Editing a minibinder against an ATP-binding protein

The target was an ATP-binding protein, or possibly one domain of it, with this sequence: MSLKQAADILLAAYQAEVEYRHRRFIEDEATKTNIERLAAFLIRNDAKFGVMLCGVPGNGKTTLLYAFQSAVNWLNDIGHFEGKRAGIRIVDAKEVVMLAKDFEAFRNLRNMPMIAIEDMGREPIEVLDYGNILNPVVDMLEYRYNMQLFTFITTNLTKSQIREKYGNRIADRFNEMLEVIIFKNETYRDK

The binding site lay almost entirely on helices. Facing it was a 92-residue minibinder that began as: MEVLEKYREKLTEEEIEVLEQIPDKFDEDVLEEIFRYLYGEEGDADILLEKLKEGAVELMEEGEDKPFAVVNSLYFRVAAVKRKKEEEEEEQ

Structure prediction before any mutation:
């Protein structure tokens, strides 16, 4: 499967998601560029890296995430991901933190072949448990990176806001673990 | 095709042109079932998704890029409508 075919598949899925959300689909160059970057993940056989979409609220990051999920489901159904059978489990970052108190649920989530963590940056960064400091979202991502399990992240934080909130060490770690895509095209009218 | 004329206002000219040229993959009865599901909310999405998947795979293997894009778009539209119906049932 070529990158062009993967991009066409993701574009078709994105158009359907836009229309499902009762929005008018408008094809522009910024959207095409972002789709092409994400489509590369559909044709790779290594799940070493995750992706993080950064951008302001309401710029279509969630729509693109669900389009990516639909494209993955299509590719799974046709047998493209040899030996891997995964839809993308989508969870909110706050839910990941809540699950950290339930070892079984947290372990099950962190071992899923593909997950998406939505709205990173609105959760408590550190959680205290029996005198220990826990960082559930960071721990989840580091485990999954080491295990070569794909993770898709959306955040409304900019790169600088991520450094301010998580600190330089963790922000550098995110850049090592994830391909960061700045989602700059916000509205379908760009006006 | 009569089905394409029946739904002409819901289809692009490209979709009509392409679907007229692949009746061996999607005949009038199948297209009507797809359109009734998309625009009339009647039918069984699982059967339609399987047929759309099979047709899209064949077109992709044949290198028919434009027909593939049209059929694949229909697949994702049917999948989106199915998800909407499932969400509505859960919120009941």
């Amino acid at each position: 499967m070529s990158l062009k075919q993967a991009a066409d598949i993701l574009l078709a899925a994105y158009q359907a998601e836009v229309e499902y959300r009762h929005r008018r689909f408008i094809e522009d160059e910024a959207t095409k560029t972002n789709i092409e970057r994400l489509a590369a993940f559909l044709i790779r056989n290594d799940a070493k890296f995750g992706v993080m979409l950064c951008g302001v609220p309401g710029n279509g990051k969630t729509t693109l995430l669900y389009a990516f999920q639909s494209a993955v489901n299509w590719l799974n159904d046709i047998g493209h991901f040899e030996g891997k059978r995964a839809g993308i489990r989508i969870v909110d970052a706050k839910e990941v933190v809540m699950l950290a108190k339930d070892f079984e649920a947290f372990r099950n989530l962190r071992n899923m072949p593909m997950i998406a963590i939505e709205d990173m940056g609105r959760e408590p960064i550190e959680v205290l448990d029996y005198g220990n400091i826990l960082n559930p979202v960071v721990d989840m991502l580091e485990y999954r990176y080491n295990m070569q399990l794909f993770t898709f992240i959306t955040t409304n934080l900019t790169k600088s806001q991520i450094r301010e909130k998580y600190g330089n060490r963790i922000a550098d770690r995110f850049n090592e673990m994830l391909e960061v895509i700045i989602f700059k095209n916000e509205t379908y009218r760009d006006k | 095709m009569e089905v394409l004329e029946k739904y002409r206002e819901k289809l692009t000219e490209e979709e009509i042109e392409v679907l007229e040229q692949i009746p061996d993959k999607f005949d009038e009865d199948v297209l009507e079932e797809i359109f009734r599901y998309l625009y009339g909310e009647e039918g069984d999405a699982d059967i339609l998704l399987e047929k759309l998947k099979e047709g899209a795979v064949e077109l992709m293997e044949e290198g028919e890029d434009k027909p593939f894009a049209v059929v694949n778009s229909l697949y994702f539209r049917v999948a989106a409508v199915k998800r909407k119906k499932e969400e509505e049932e859960e919120e009941q």

The site combined the target's nonpolar Ile9, Ala12, Ala13, Ala16 and Ile78 with aromatic Tyr20 and Trp74 and acidic Asp8, Glu17, Glu19 and Asp77. The binder met it with helices 4 and 5. All structures and outcomes were computed from predicted complexes, not measured. Each mutant was built on, and compared with, the best design so far, called the baseline.

1. With p.Lys53Ser in helix 4 and p.Ala79Val in helix 5, the mutant came out ahead in the prediction and became the baseline. Lys53 had lain against target Trp74 and Ile78, whereas the short serine hydrogen-bonded to Trp74. Val79 only grazed target Ser70, and binder Asn72 and Arg83 gained packing against target Trp74 and Tyr66, respectively. Neither edit could be credited alone.

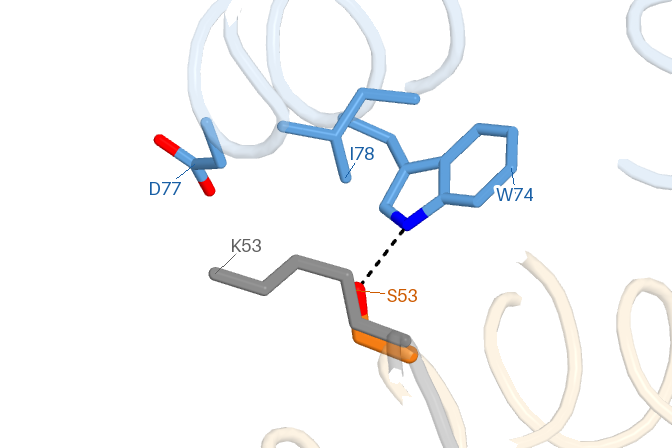
The p.Lys53Ser edit, with the old side chain in gray, the new one in orange, and target Trp74, Asp77 and Ile78 in blue. Each close-up shows one of several predicted models, with close polar atoms joined by dashes; a bond that most other predictions lack is treated as absent in the text.

2. The helix 5 edits p.Asp65Glu and p.Asn72Phe came out far behind and were dropped. Glu65 scarcely reached target Lys4. Phe72 added target Ile9 to its position's Trp74 contact, but binder Phe68 and Phe76 both lost Trp74, suggesting competition among the rings.

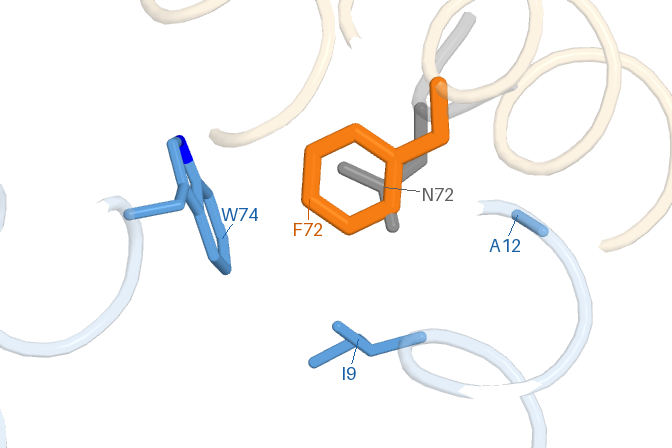
The p.Asn72Phe edit beside target Ile9, Ala12 and Trp74.

3. Combining p.Ser53Pro, p.Pro67Ile, p.Arg77Lys and p.Val79Lys put the mutant behind in the prediction. Pro53 rested on target Trp74 and Ile78 without serine's hydrogen bond, and Lys77 lost arginine's salt bridge to target Glu19. Ile67 and Lys79 made little or no contact. The lost bonds, or proline's tendency to disturb helices, may have outweighed new hydrogen bonds elsewhere.

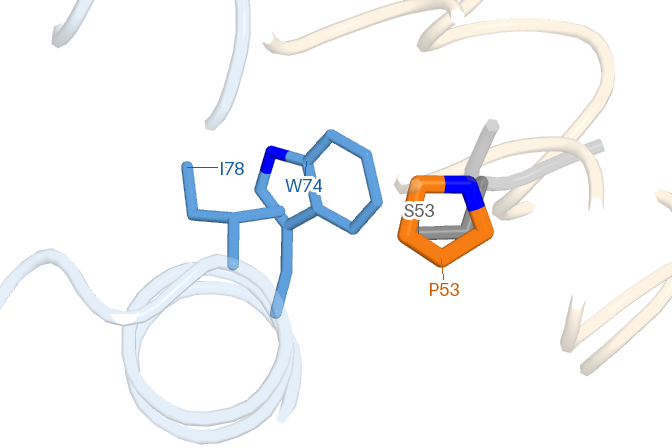
The p.Ser53Pro edit with target Trp74 and Ile78.

4. Pairing p.Asn72Phe with p.Val79Phe came out about level, so the baseline stayed. Phe72 spanned target Ile9 and Trp74, while Phe79, despite its bulk, only brushed target Ser70. Binder Val57 gained target Trp74, but binder Phe76 lost target Ile9 and Ala71, so gains and losses may have cancelled.

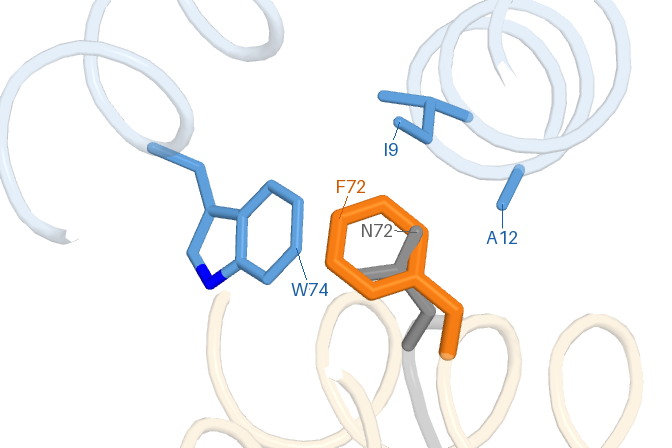
The p.Asn72Phe edit near target Ile9, Ala12 and Trp74.

5. The helix 5 mutant carrying p.Ser73Arg and p.Glu87Asp roughly tied the baseline and was not kept. The long Arg73 reached target Gln15, while Asp87, a carbon shorter than glutamate, lost the hydrogen bond to target Tyr20. One change plausibly offset the other.

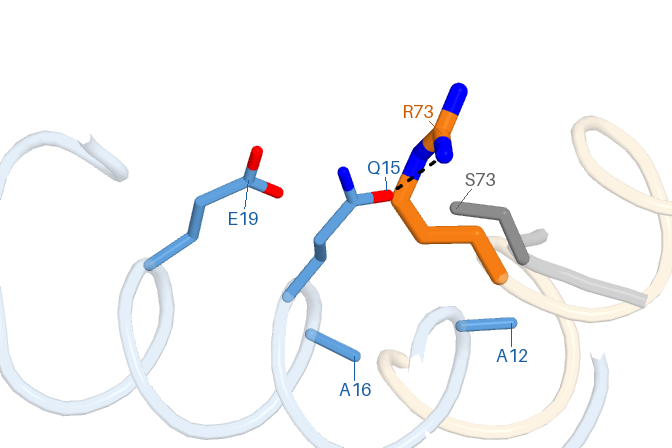
The p.Ser73Arg edit with target Ala12, Gln15, Ala16 and Glu19.

6. Together, p.Glu20Asn, p.Phe68Tyr, p.Ala69Met and p.Ala80Val came out ahead in the prediction, and all were carried forward. In helix 5, Tyr68 hydrogen-bonded to target Trp74, Met69 reached target Asp8, and Val80 extended alanine's contact with target Tyr20 to Ala16 and Glu17. Asn20, in helix 2, made no steady contact. Fuller packing may have helped, although the bonds from binder Ser53 to target Trp74 and binder Arg77 to target Glu19 were lost.

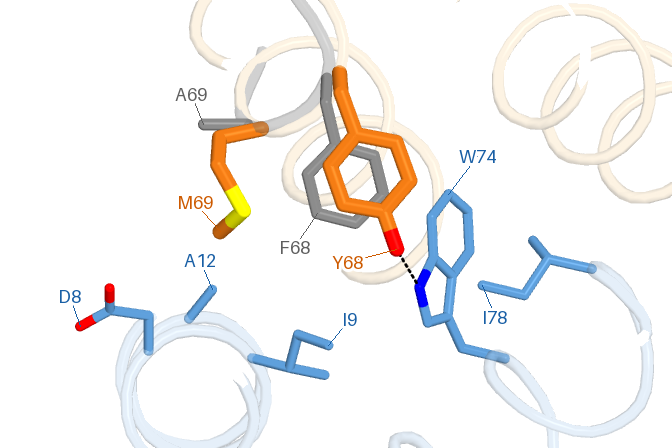
The p.Phe68Tyr and p.Ala69Met edits near target Asp8, Ile9, Trp74 and Ile78, with the old binder laid onto the new pose.

7. On its own, p.Glu50Lys in helix 4 fell behind the new baseline. Neither side chain held a target contact, yet binder Ala56 and Tyr68 lost their packing and hydrogen bond, respectively, with target Trp74. The charge reversal presumably acted indirectly.

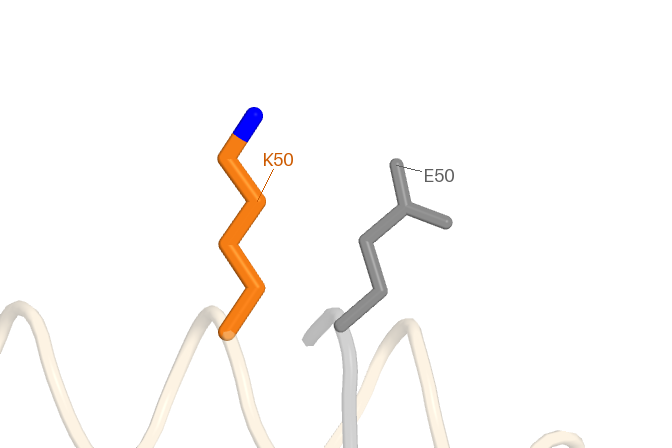
The p.Glu50Lys edit, with no target residue close enough to draw.

8. The prediction placed p.Met69Lys with p.Lys84Val behind the baseline. Val84 still leaned on target Tyr20, but position 69 traded packing against target Asp8 for a positive charge near target Lys4. Repulsion was a plausible cause, though the edits were not separated.

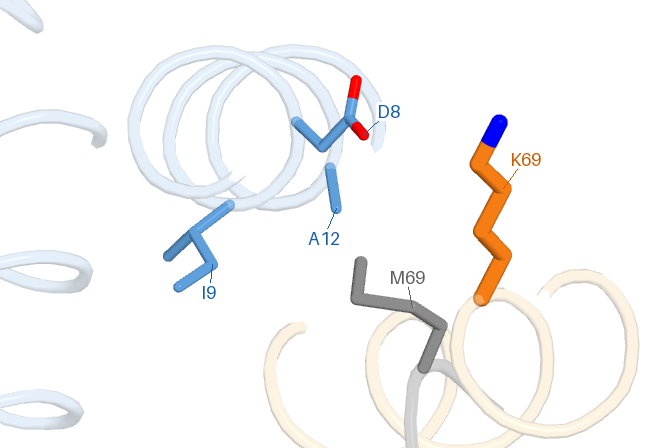
The p.Met69Lys edit beside target Asp8, Ile9 and Ala12.

9. A mutant bearing p.Met60Gln, p.Tyr75Asn, p.Arg83His and p.Lys84Gly came out far behind, and could not be placed reliably on the target. In the baseline, binder Tyr75 had engaged target Trp74 and Asp77, Arg83 had formed a salt bridge with target Glu17, and Lys84 had rested on target Tyr20. Met60 had only skimmed target Ile78. Shortening several helix 5 contact residues at once probably removed too much support.

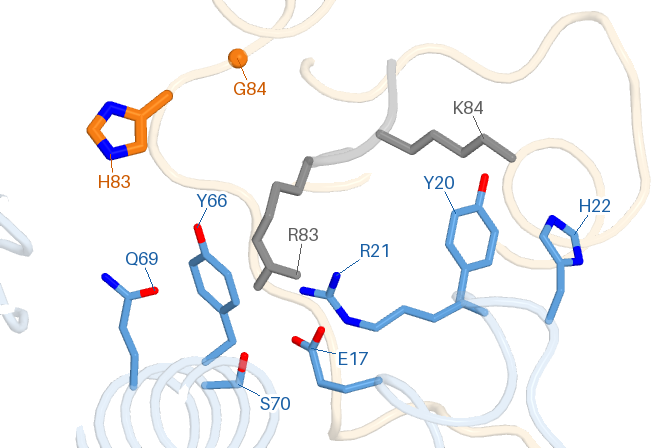
The p.Arg83His and p.Lys84Gly edits laid onto the earlier design's pose, near target Glu17, Tyr20, Arg21 and Tyr66.

10. The single edit p.Val81Glu came out behind in the prediction. This helix 5 position had no steady target contact before or after, so its own contacts offered no explanation. Elsewhere, binder Tyr68 exchanged its hydrogen bond with target Trp74 for one with the backbone of target Gln5.

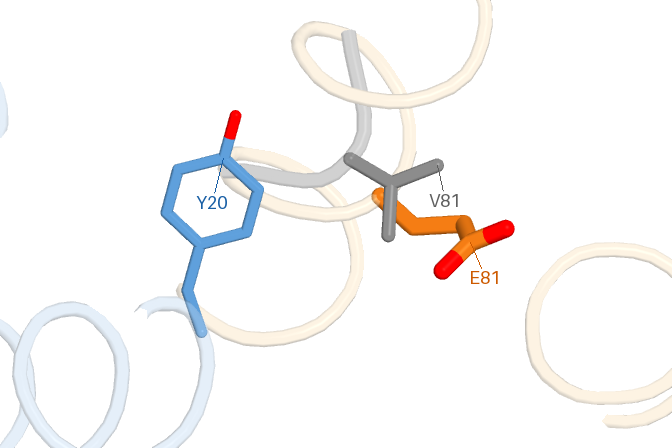
The p.Val81Glu edit with target Tyr20.

11. With p.Phe76Leu alone, the mutant landed far behind. From helix 5, Phe76 had touched target Ile9, Ala12, Ala13, Ser70, Ala71 and Trp74, of which leucine kept only Ala12, Ala13 and Ser70. The target's small side chains apparently left a hollow that a broad ring filled better than a branched chain.

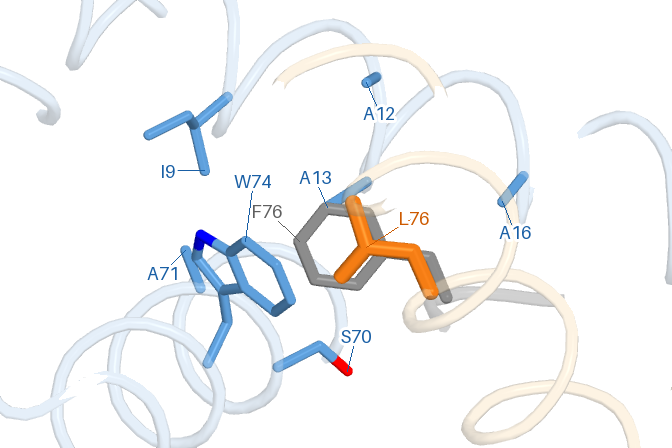
The p.Phe76Leu edit among target Ile9, Ala12, Ala13, Ser70, Ala71 and Trp74.

12. Tried by itself, p.Asn72Phe came out ahead in the prediction and joined the baseline. Asparagine had touched only target Trp74, while the ring also covered target Ile9, probably burying more nonpolar surface. Binder Ser53 regained its hydrogen bond to Trp74, and binder Met60 reached target Met1. Mutants 2 and 4 had carried this edit with partners and on an earlier baseline, so either difference could have hidden its value.

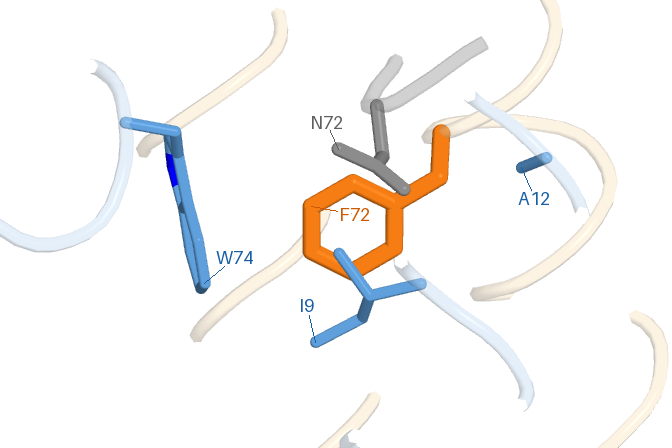
The p.Asn72Phe edit with target Ile9, Ala12 and Trp74.

13. Introducing p.Tyr68Arg and p.Phe72Val left the mutant behind. Tyr68, which by now lay against and hydrogen-bonded to target Asp8, gave way to an arginine that merely grazed target Gln5 and Ile9. The smaller Val72 kept target Trp74 but lost Ile9. Either loss could have mattered.

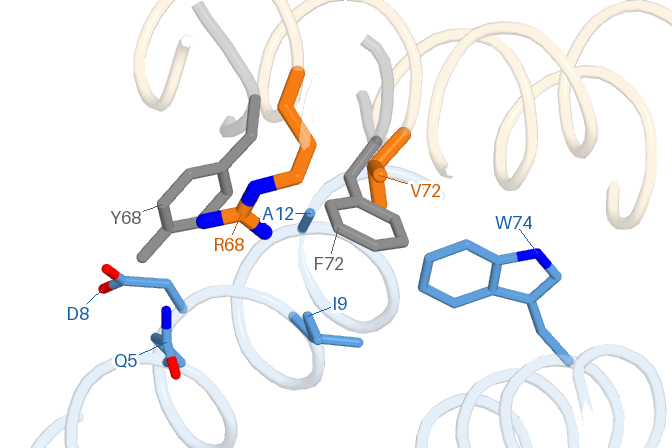
The p.Phe72Val and p.Tyr68Arg edits near target Gln5, Asp8, Ile9 and Trp74.

14. The helix 5 edits p.Phe76Leu, p.Arg77Asn, p.Arg83Gln and p.Lys84Leu came out far behind in the prediction. The binder shifted, Leu76 held only target Ala12 and Ala13, and Gln83 replaced the salt bridge with hydrogen bonds to target Glu17 and Arg21. Asn77 and Leu84 lay against target Tyr20. Given mutant 11, the leucine at position 76 may have accounted for much of the drop.

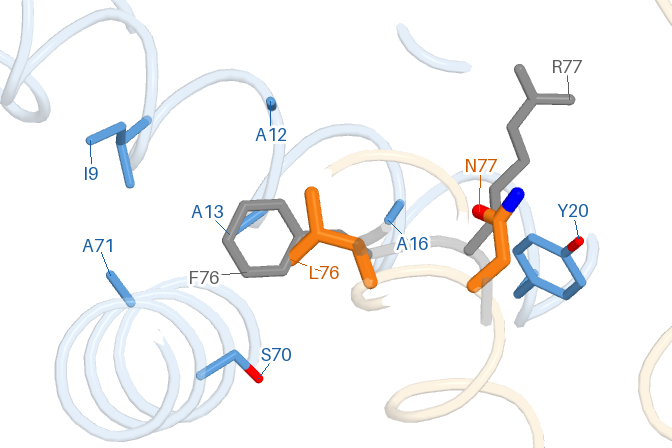
The p.Phe76Leu and p.Arg77Asn edits with target Ile9, Ala12, Ala13 and Tyr20.

15. Another single edit, p.Phe76Met, finished far behind the baseline. In a shifted pose, methionine touched target Ala13, Ala16 and Ser70 but missed Ile9, Ala12 and Ala71. As with leucine, nonpolar character seemed insufficient without the ring's size and shape.

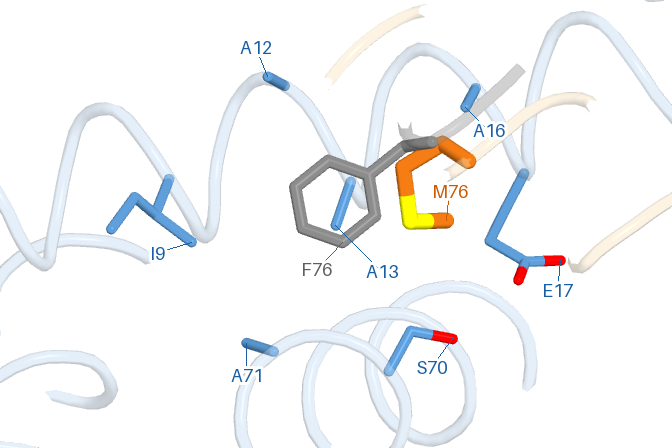
The p.Phe76Met edit among target Ile9, Ala12, Ala13, Ala16, Ser70 and Ala71.

16. The prediction put p.Tyr68Phe with p.Val80Gly far behind. Lacking the hydroxyl, Phe68 left target Asp8 for Ile9, while Gly80 lost target Ala16 and hardly reached Tyr20. Glycine may also have loosened helix 5. A new salt bridge between binder Asp65 and target Lys4 did not compensate.

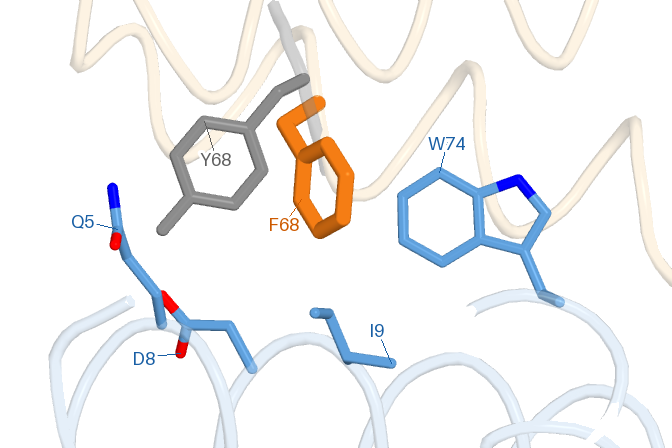
The p.Tyr68Phe edit beside target Gln5, Asp8, Ile9 and Trp74.

17. A mutant with the loop edit p.Asp27Ser and the helix 5 edit p.Met69Ala came out about even and was set aside. Position 27 stayed off the interface. Ala69 lost methionine's packing against target Asp8 while binder Tyr68 gained target Gln5, suggesting that methionine was dispensable here.

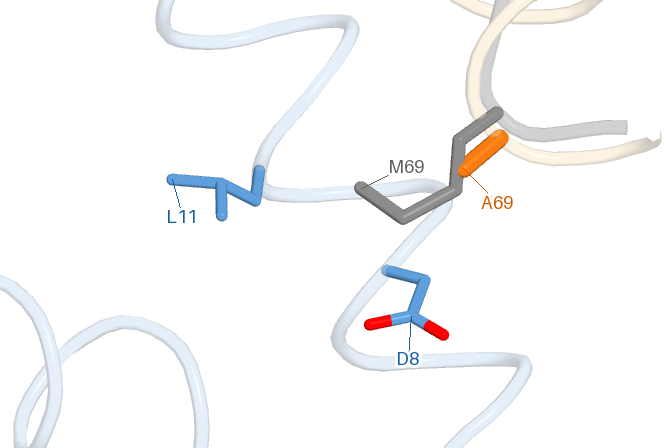
The p.Met69Ala edit with target Asp8 and Leu11.

18. Combined, p.Ser73Asn and p.Arg77Asp came out far behind, with no trustworthy binding pose. Binder Ser73 had only brushed target Ala12, and binder Arg77 had only brushed target Ala16 and Glu19, so lost contacts explained little. Placing a negative charge near Glu19 may have caused repulsion.

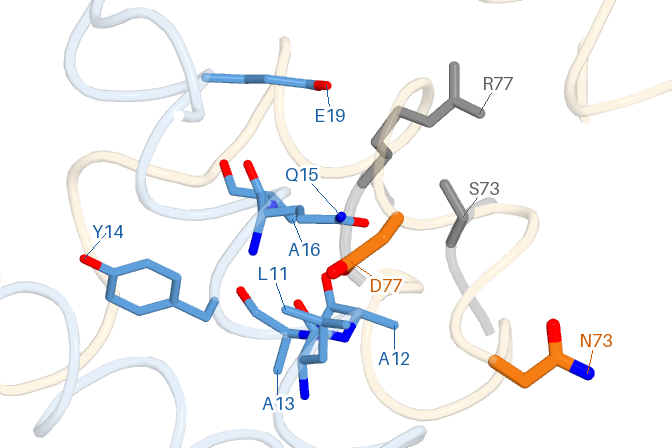
The p.Arg77Asp and p.Ser73Asn edits laid onto the earlier design's pose, near target Ala12, Gln15, Ala16 and Glu19.

The best design was mutant 12, which came out far ahead of the start in the prediction and had a confidently modelled interface. It carried p.Glu20Asn, p.Lys53Ser, p.Phe68Tyr, p.Ala69Met, p.Asn72Phe, p.Ala79Val and p.Ala80Val.

Its sequence was: MEVLEKYREKLTEEEIEVLNQIPDKFDEDVLEEIFRYLYGEEGDADILLEKLSEGAVELMEEGEDKPYMVVFSLYFRVVVVKRKKEEEEEEQ

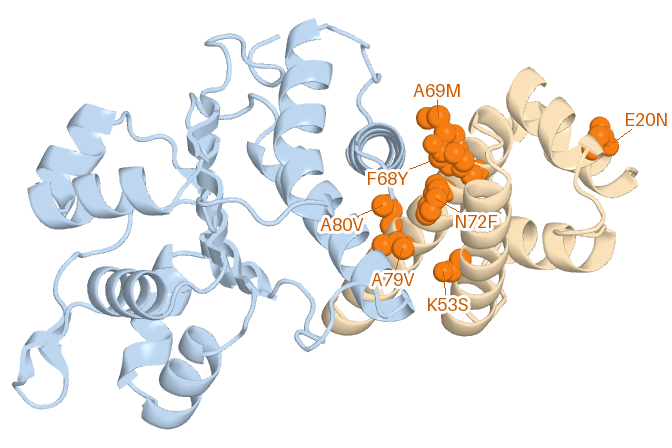
The whole final complex, with the target in pale blue, the binder in pale orange and side chains that differ from the start as orange spheres.

The predictions favored an aromatic core on binder helix 5. The clearest evidence was for Phe76, seated among target Ile9, Ala12, Ala13, Ser70 and Ala71, and for Phe72, spanning target Ile9 and Trp74. Binder Val57 and Tyr75 added packing around Trp74, and the small, polar Ser53 hydrogen-bonded to it. Less certainly, because these positions were edited in groups, the predictions favored a hydrogen-bonding ring at 68 near target Asp8, a compact nonpolar residue at 80 against target Ala16 and Tyr20, arginine at 83 opposite target Glu17, and side chains at 84 and 87 able to reach Tyr20. They disfavored leucine or methionine at 76, as well as lysine at 50 and glutamate at 81, even though those two lacked steady target contacts. Combinations that put proline at binder position 53, lysine at 69, aspartate at 77, or glycine at 80 or 84 were also predicted to be worth avoiding.